# Side-chain preferences at a nanobody interface with a TusA family protein

The surface considered here, on a sulfurtransferase TusA family protein from *Segnochrobactrum spirostomi*, comprises one face of a helix, the neighbouring β-strands and short stretches of loop. It mixes aliphatic side chains with several arginines. The binder is a 124-residue nanobody (VHH), numbered sequentially along its chain rather than by an antibody scheme.

Target sequence: MQADAPLLDLLGLRCPLPVMRMRAALAEAAAGSRLVIRVNDPLAAVDIPHACREDGHAARLVTRDGTALTFEVRKRI

Starting nanobody sequence: QVQLVESGGGLVQAGGSLRLSCAASERFFDNPFSGWFRQAPGKEREFVAAITSDGGSTDYADSVKGRFTISRDNNKNTISLQMNSLKPEDTAVYYCAALFDDDDSSEWDVYFHWGQGTQVTVSS

Modelled complex:
Amino acid sequence: MQADAPLLDLLGLRCPLPVMRMRAALAEAAAGSRLVIRVNDPLAAVDIPHACREDGHAARLVTRDGTALTFEVRKRI
Amino acid sequence: QVQLVESGGGLVQAGGSLRLSCAASERFFDNPFSGWFRQAPGKEREFVAAITSDGGSTDYADSVKGRFTISRDNNKNTISLQMNSLKPEDTAVYYCAALFDDDDSSEWDVYFHWGQGTQVTVSS
């Protein structure tokens, strides 16, 4: 059974807040755990996957709805 | 591995036009943030225009609406920015950005990549 990942809803927030909020949430997360992130700031949509790569986390795009993007992030082991 | 190549920048008089082009070495992902950003000296990088991979949705910064048009050629794997009625405040380095999937078996290795940038200078 696969548990739903918690949602970090960052719609309306502008850079640098979305990356800062994601990093704060991941700092509290267990290794290998997942986090779902929603953003609509164009800069954050670029910066989220970039920050994941910098920090060693995995990221994928789950959905898109106009300018709103939903990413799933898996914290590094 | 991933290459984004911008072209079409240069010096132009106010009121003039330029067309920027961005070619990618790999297929773009279908997302609304394949497009263009810019950064003027001493300022933060700002969003200019984005287009989905099928060309069905576009978005523009308020400062460029009505003057700039983004387009996509799926056959050539390129994104273009037609810039009309250029103003001195449009002077910046223009960056192409696109979402890429790394070339391995992991579906979790997705990121944006930035081009090196192309200078646009609008003189009065």

Every structure, and every gain, loss or lack of change in binding, is a computational estimate rather than a measurement. All substitutions are in the nanobody, and each mutant is compared with the parent, meaning the best design up to that point.

## Positions across the CDR loops

F33G removes an aromatic side chain from CDR1. The starting design has no reliably modelled binding mode, so F33 has no assignable partners. Predicted affinity decreases. The mutant cannot be placed with confidence either, leaving no structural explanation.

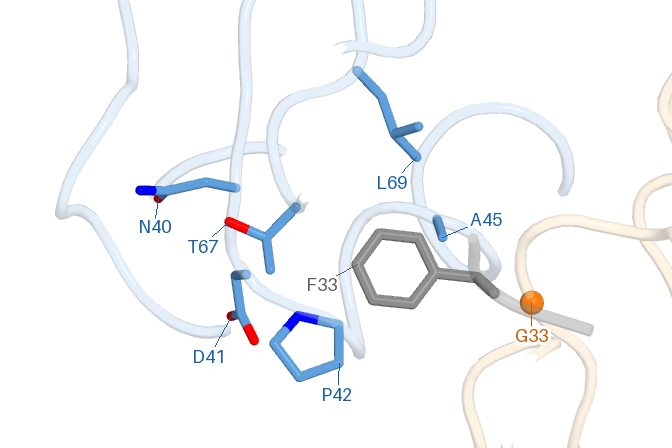
F33G near target N40, P42, T67 and L69, with the old side chain in gray, the new one in orange and target residues in blue. Throughout, dashed lines are the polar contacts of just the one model drawn; the description keeps to bonds found in a majority of the models.

D59G/V110H alters CDR2 and CDR3 of the same parent, again at residues with unknown contacts. This mutant is predicted to bind more weakly. Its position on the target remains uncertain, and the two effects cannot be separated.

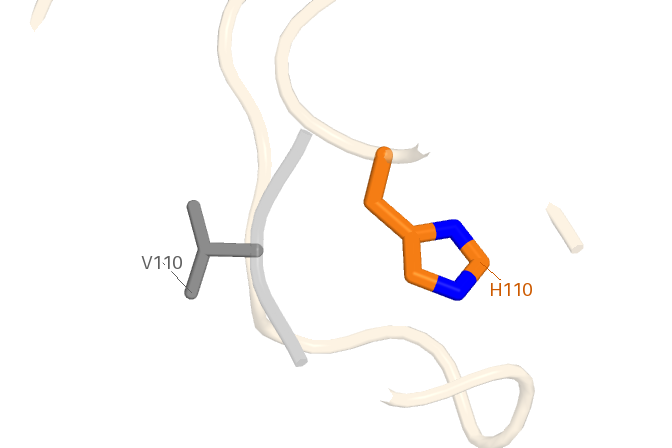
V110H, with the old binder overlaid on the new pose and no target residue close enough to draw.

F33L replaces the phenylalanine, still without defined partners, with a smaller aliphatic residue. Predicted binding is stronger, and the mutant becomes the parent. A credible complex now emerges, with L33 grazing target T67 and L69. Given the glycine result, the site may favor a hydrophobic side chain of intermediate size.

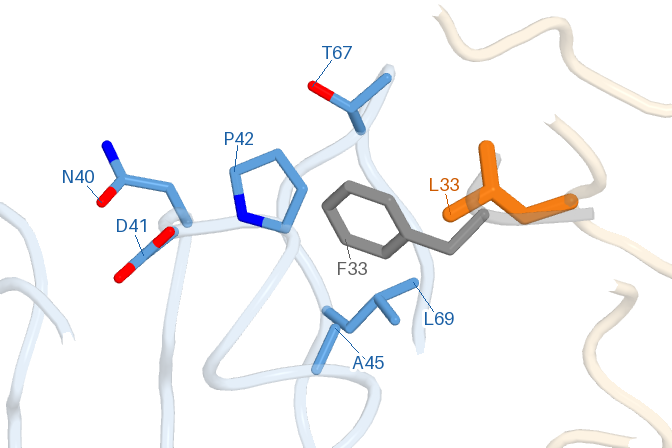
F33L beside target N40, P42, T67 and L69.

## CDR3 and CDR1 at the helix and strand edge

Y111D puts a carboxylate in place of a CDR3 tyrosine that lies against R53 of the target helix. Predicted affinity is essentially unchanged, and the parent is retained. The aspartate keeps the contact and adds a salt bridge to R53, which perhaps just compensates for the lost ring.

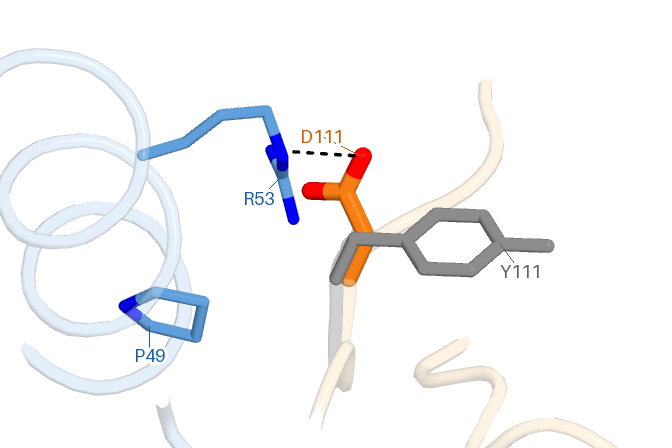
Y111D with target P49 and R53.

P32I changes a CDR1 proline that rests on target L61. The substitution is predicted to impair binding. The complex becomes uncertain, possibly because the loop relies on the rigidity of proline, which another hydrophobic residue cannot supply.

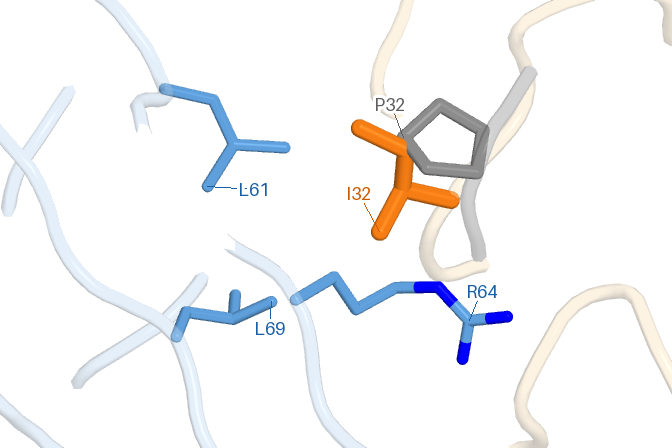
P32I with target L61, R64 and L69.

Y111I exchanges the tyrosine beside target R53 for a branched hydrocarbon. By the model, this mutant is less likely to bind, and no dependable binding mode is found. An aromatic ring can stack with arginine and a carboxylate can pair with it, whereas isoleucine does neither, which may explain the ordering of these variants.

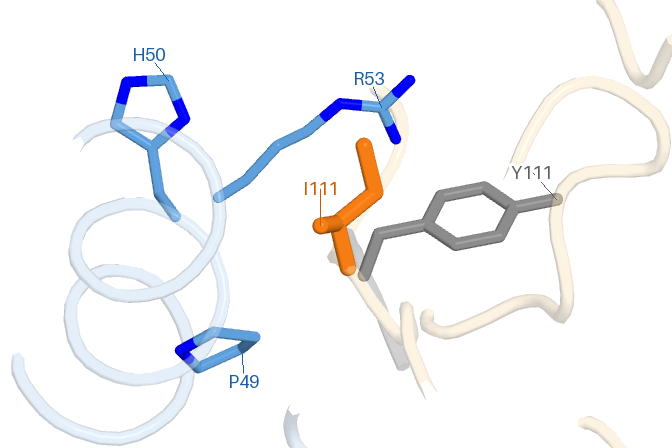
Y111I with target P49, H50 and R53.

W108Q/F112L replaces two CDR3 aromatics. W108 lies across the target strands, touching R34, A58, A59, R60, E72, V73 and R74, while F112 meets A45 and V46 on the helix. Predicted affinity decreases sharply. The mutant has no well-defined pose. Loss of aromatic surface is a plausible cause, although the share of each substitution is unknown.

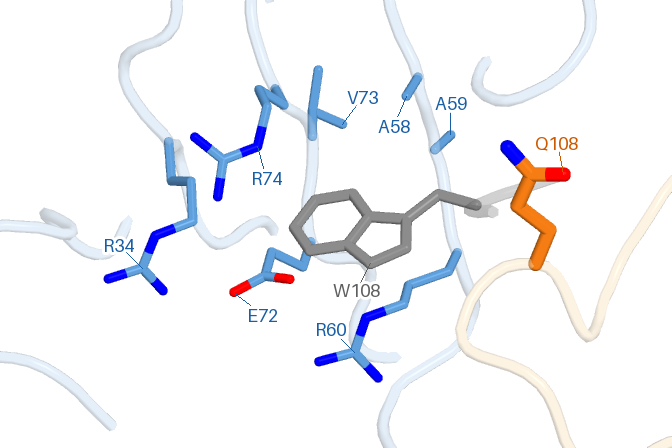
W108Q among target R34, A58, A59, R60, E72, V73 and R74.

D109P/Y111I changes both the tyrosine against target R53 and an aspartate that forms a salt bridge with that arginine and a main-chain hydrogen bond with target A59. Predicted binding is much weaker, and the complex is again unresolved. The loss exceeds that of Y111I alone, suggesting further harm from proline, which has neither a charge nor a backbone NH.

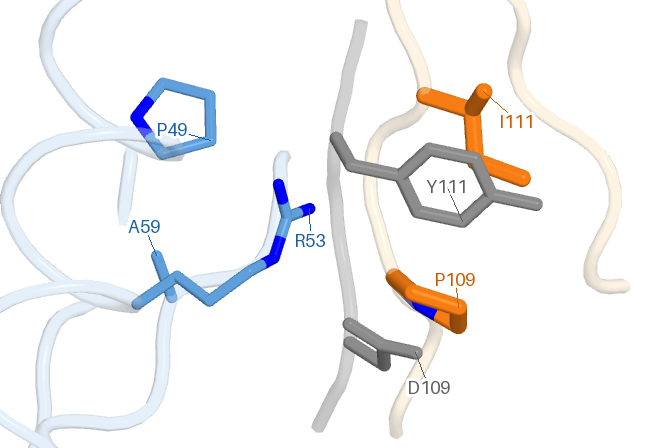
D109P/Y111I with target P49, R53 and A59.

W108R substitutes only the tryptophan that spans the target strands. The mutant is predicted to bind far more weakly and cannot be positioned reliably. This isolates position 108 as important: a flexible cation probably fits poorly where a flat ring lay among target R34, R60 and R74.

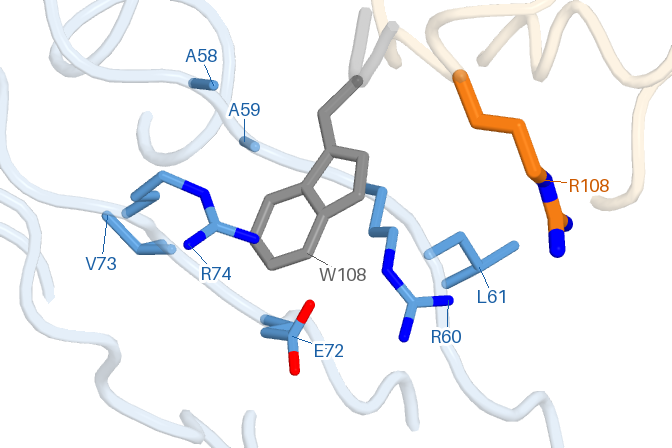
W108R with target A58, A59, R60, E72 and R74.

D101Q/Y111D neutralizes a CDR3 aspartate that touches target L61 and replaces the tyrosine against target R53. Predicted affinity increases, and both substitutions pass into the parent. Q101 contacts target R60 and L61 and hydrogen-bonds to the L61 backbone, D111 pairs with R53, and nanobody D54 gains a salt bridge to target R64. Since Y111D alone is neutral, the gain likely depends on the glutamine, with or without help from D111. A neutral amide may suit a strand edge beside leucine better than a charge does.

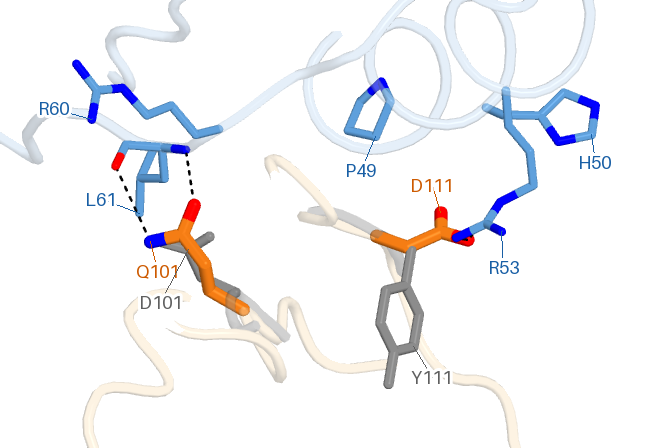
D101Q/Y111D with target P49, R53, R60 and L61.

## CDR2 and the helix face

D54H replaces the CDR2 aspartate paired with target R64. The change is predicted to impair binding. H54 has no persistent partner and nanobody T52 also loses R64, although nanobody L99 gains contact with target F71. The missing salt bridge is the simplest explanation.

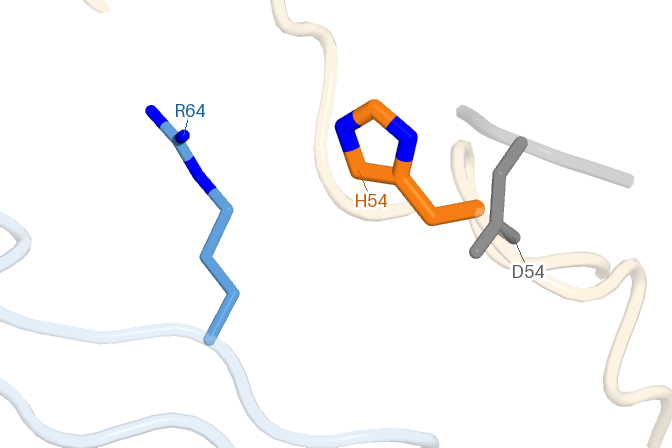
D54H beside target R64.

F112W enlarges the aromatic residue resting on target A45 and V46. This mutant is predicted to bind more tightly and is carried forward. W112 keeps both contacts and adds a hydrogen bond to the A45 backbone, presumably through an indole NH that phenylalanine lacks. Elsewhere, nanobody L33 settles against target L69 and nanobody S57 against target G66, so better overall seating may contribute.

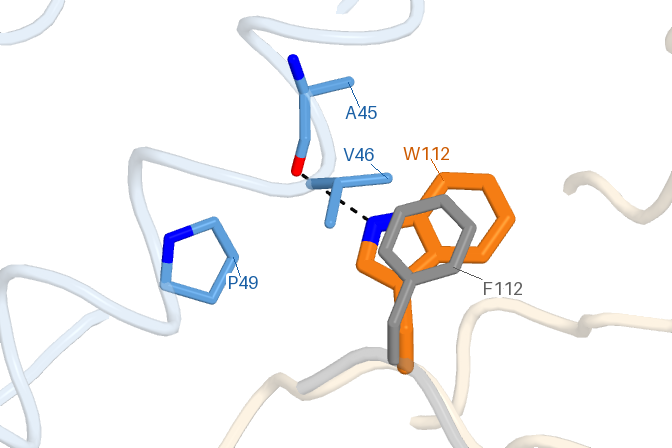
F112W with target A45, V46 and P49.

D54E/W112I lengthens the acid paired with target R64 and removes the tryptophan bound to target A45 and V46. Predicted affinity falls steeply. E54 preserves the salt bridge, but I112 touches only V46 and lacks the hydrogen bond. Nanobody L33 loses target L69, while L99 gains target F71. The contacts point toward position 112, though neither substitution is tested alone.

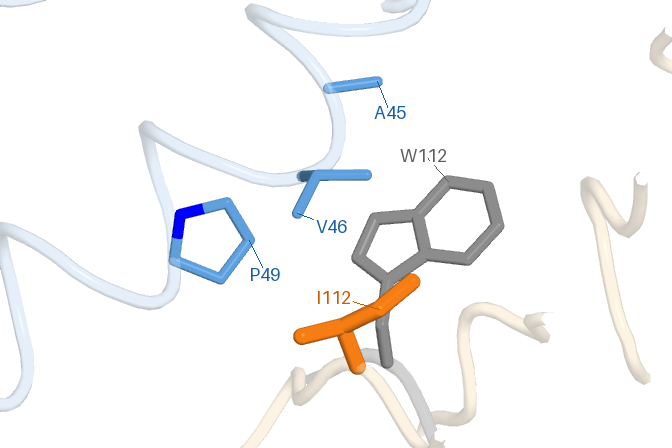
W112I with target A45, V46 and P49.

D59Y places a large ring at a CDR2 position whose aspartate touches target T67. By the model, the mutant is much less likely to bind. Y59 retains T67 and reaches target P42, but nanobody L33 and S57 lose their contacts with target L69 and G66. The added bulk may shift the nanobody, costing more than the new contact returns.

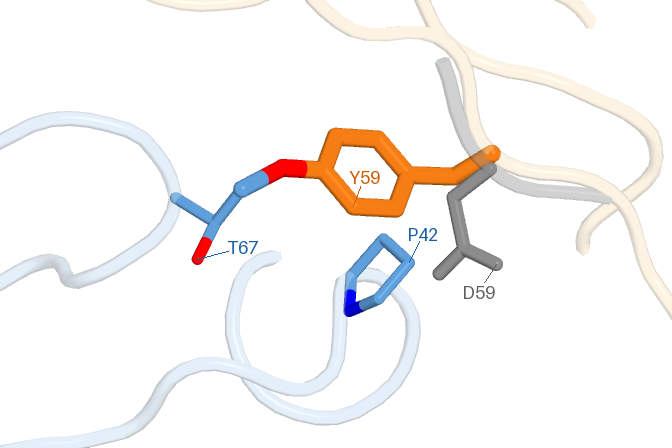
D59Y with target P42 and T67, the old binder overlaid on the new pose.

## CDR3 and CDR1 on the target strands

W108R is now made in the current parent, where the tryptophan covers the same strand residues and also forms a main-chain hydrogen bond with target A59. Predicted binding is weaker. This time the complex can be modelled, and it places R108 near the like charge of target R60. Nanobody D109 loses its backbone bond to target A59, and L99 loses target L61. Repulsion and lost packing together probably loosen CDR3.

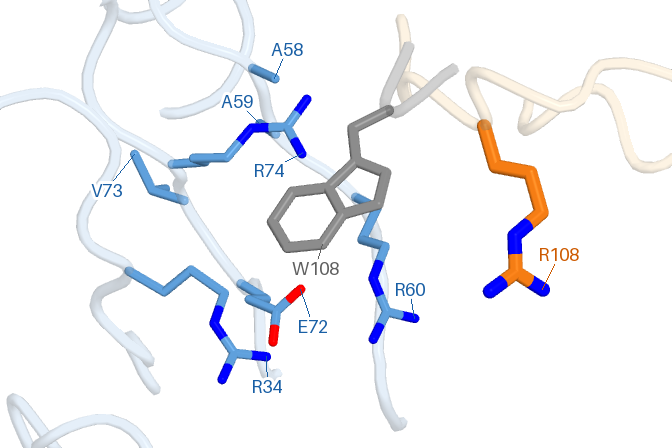
W108R among target R34, A58, A59, R60, E72, V73 and R74.

N31S shortens a CDR1 residue that has no lasting contact with the target. The substitution is predicted to improve binding and is kept. S31 makes no stable contact either, while nanobody T52 gains target T67 and Q101 loses target R60. These contacts do not explain the gain, which may be an indirect effect of loop shape.

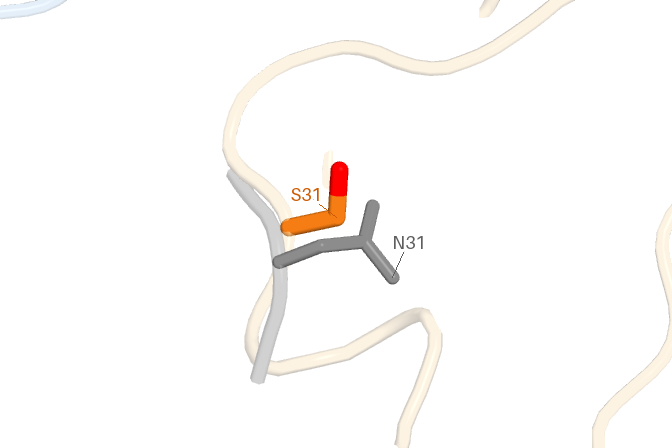
N31S, with no target residue close enough to draw.

L33I moves the branch point of the leucine lying on target T67 and L69. Predicted affinity stays about level, so the parent keeps leucine. I33 touches the same residues, although nanobody W108 loses its main-chain bond to target A59. Size and aliphatic character seem to matter more here than exact shape.

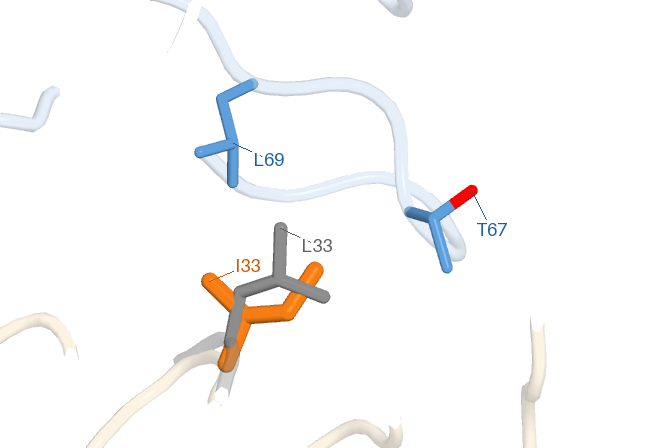
L33I with target T67 and L69.

## The interface as a whole

The best design carries N31S/F33L/D101Q/Y111D/F112W. It is predicted to bind far more tightly than the starting nanobody, with a confidently modelled interface.

Final nanobody sequence: QVQLVESGGGLVQAGGSLRLSCAASERFFDSPLSGWFRQAPGKEREFVAAITSDGGSTDYADSVKGRFTISRDNNKNTISLQMNSLKPEDTAVYYCAALFQDDDSSEWDVDWHWGQGTQVTVSS

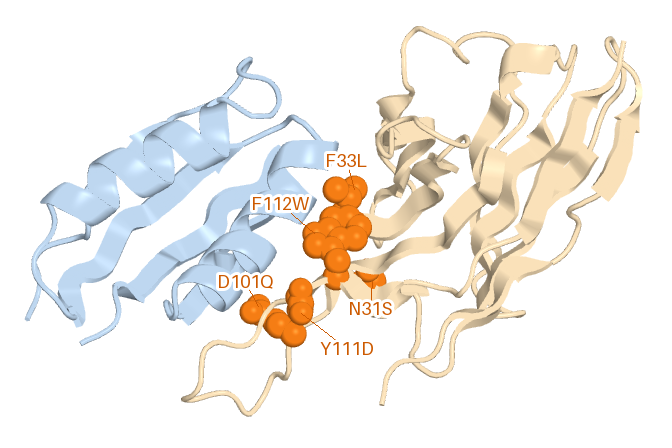
The final complex, with the target in pale blue, the binder in pale orange and side chains that differ from the start as orange spheres.

The predictions favor an interface carried mainly by CDR3. Tryptophan at 108 covers the target strands, the backbone of residues 108–110 bonds to target A59, and V110 sits among target P49, R60 and F71. A second tryptophan, at 112, suits the helix at target A45 and V46, where nanobody framework residues F37, F47 and W114 extend the nonpolar cover.

Around this core, the model favors aspartate at 54 facing target R64, and aspartate or tyrosine at 111 facing target R53. Glutamine at 101, tested together with D111, and proline at 32 suit target L61. Leucine or isoleucine at 33 fits target T67 and L69, and serine is preferred to asparagine at 31 for reasons that remain unclear.

The predictions argue against positive charge at 108, loss of the acid at 54, tyrosine at 59, glycine at 33 and isoleucine at 32 or 111. On the evidence of double mutants alone, they also disfavor proline at 109 and an aliphatic residue in place of the ring at 112.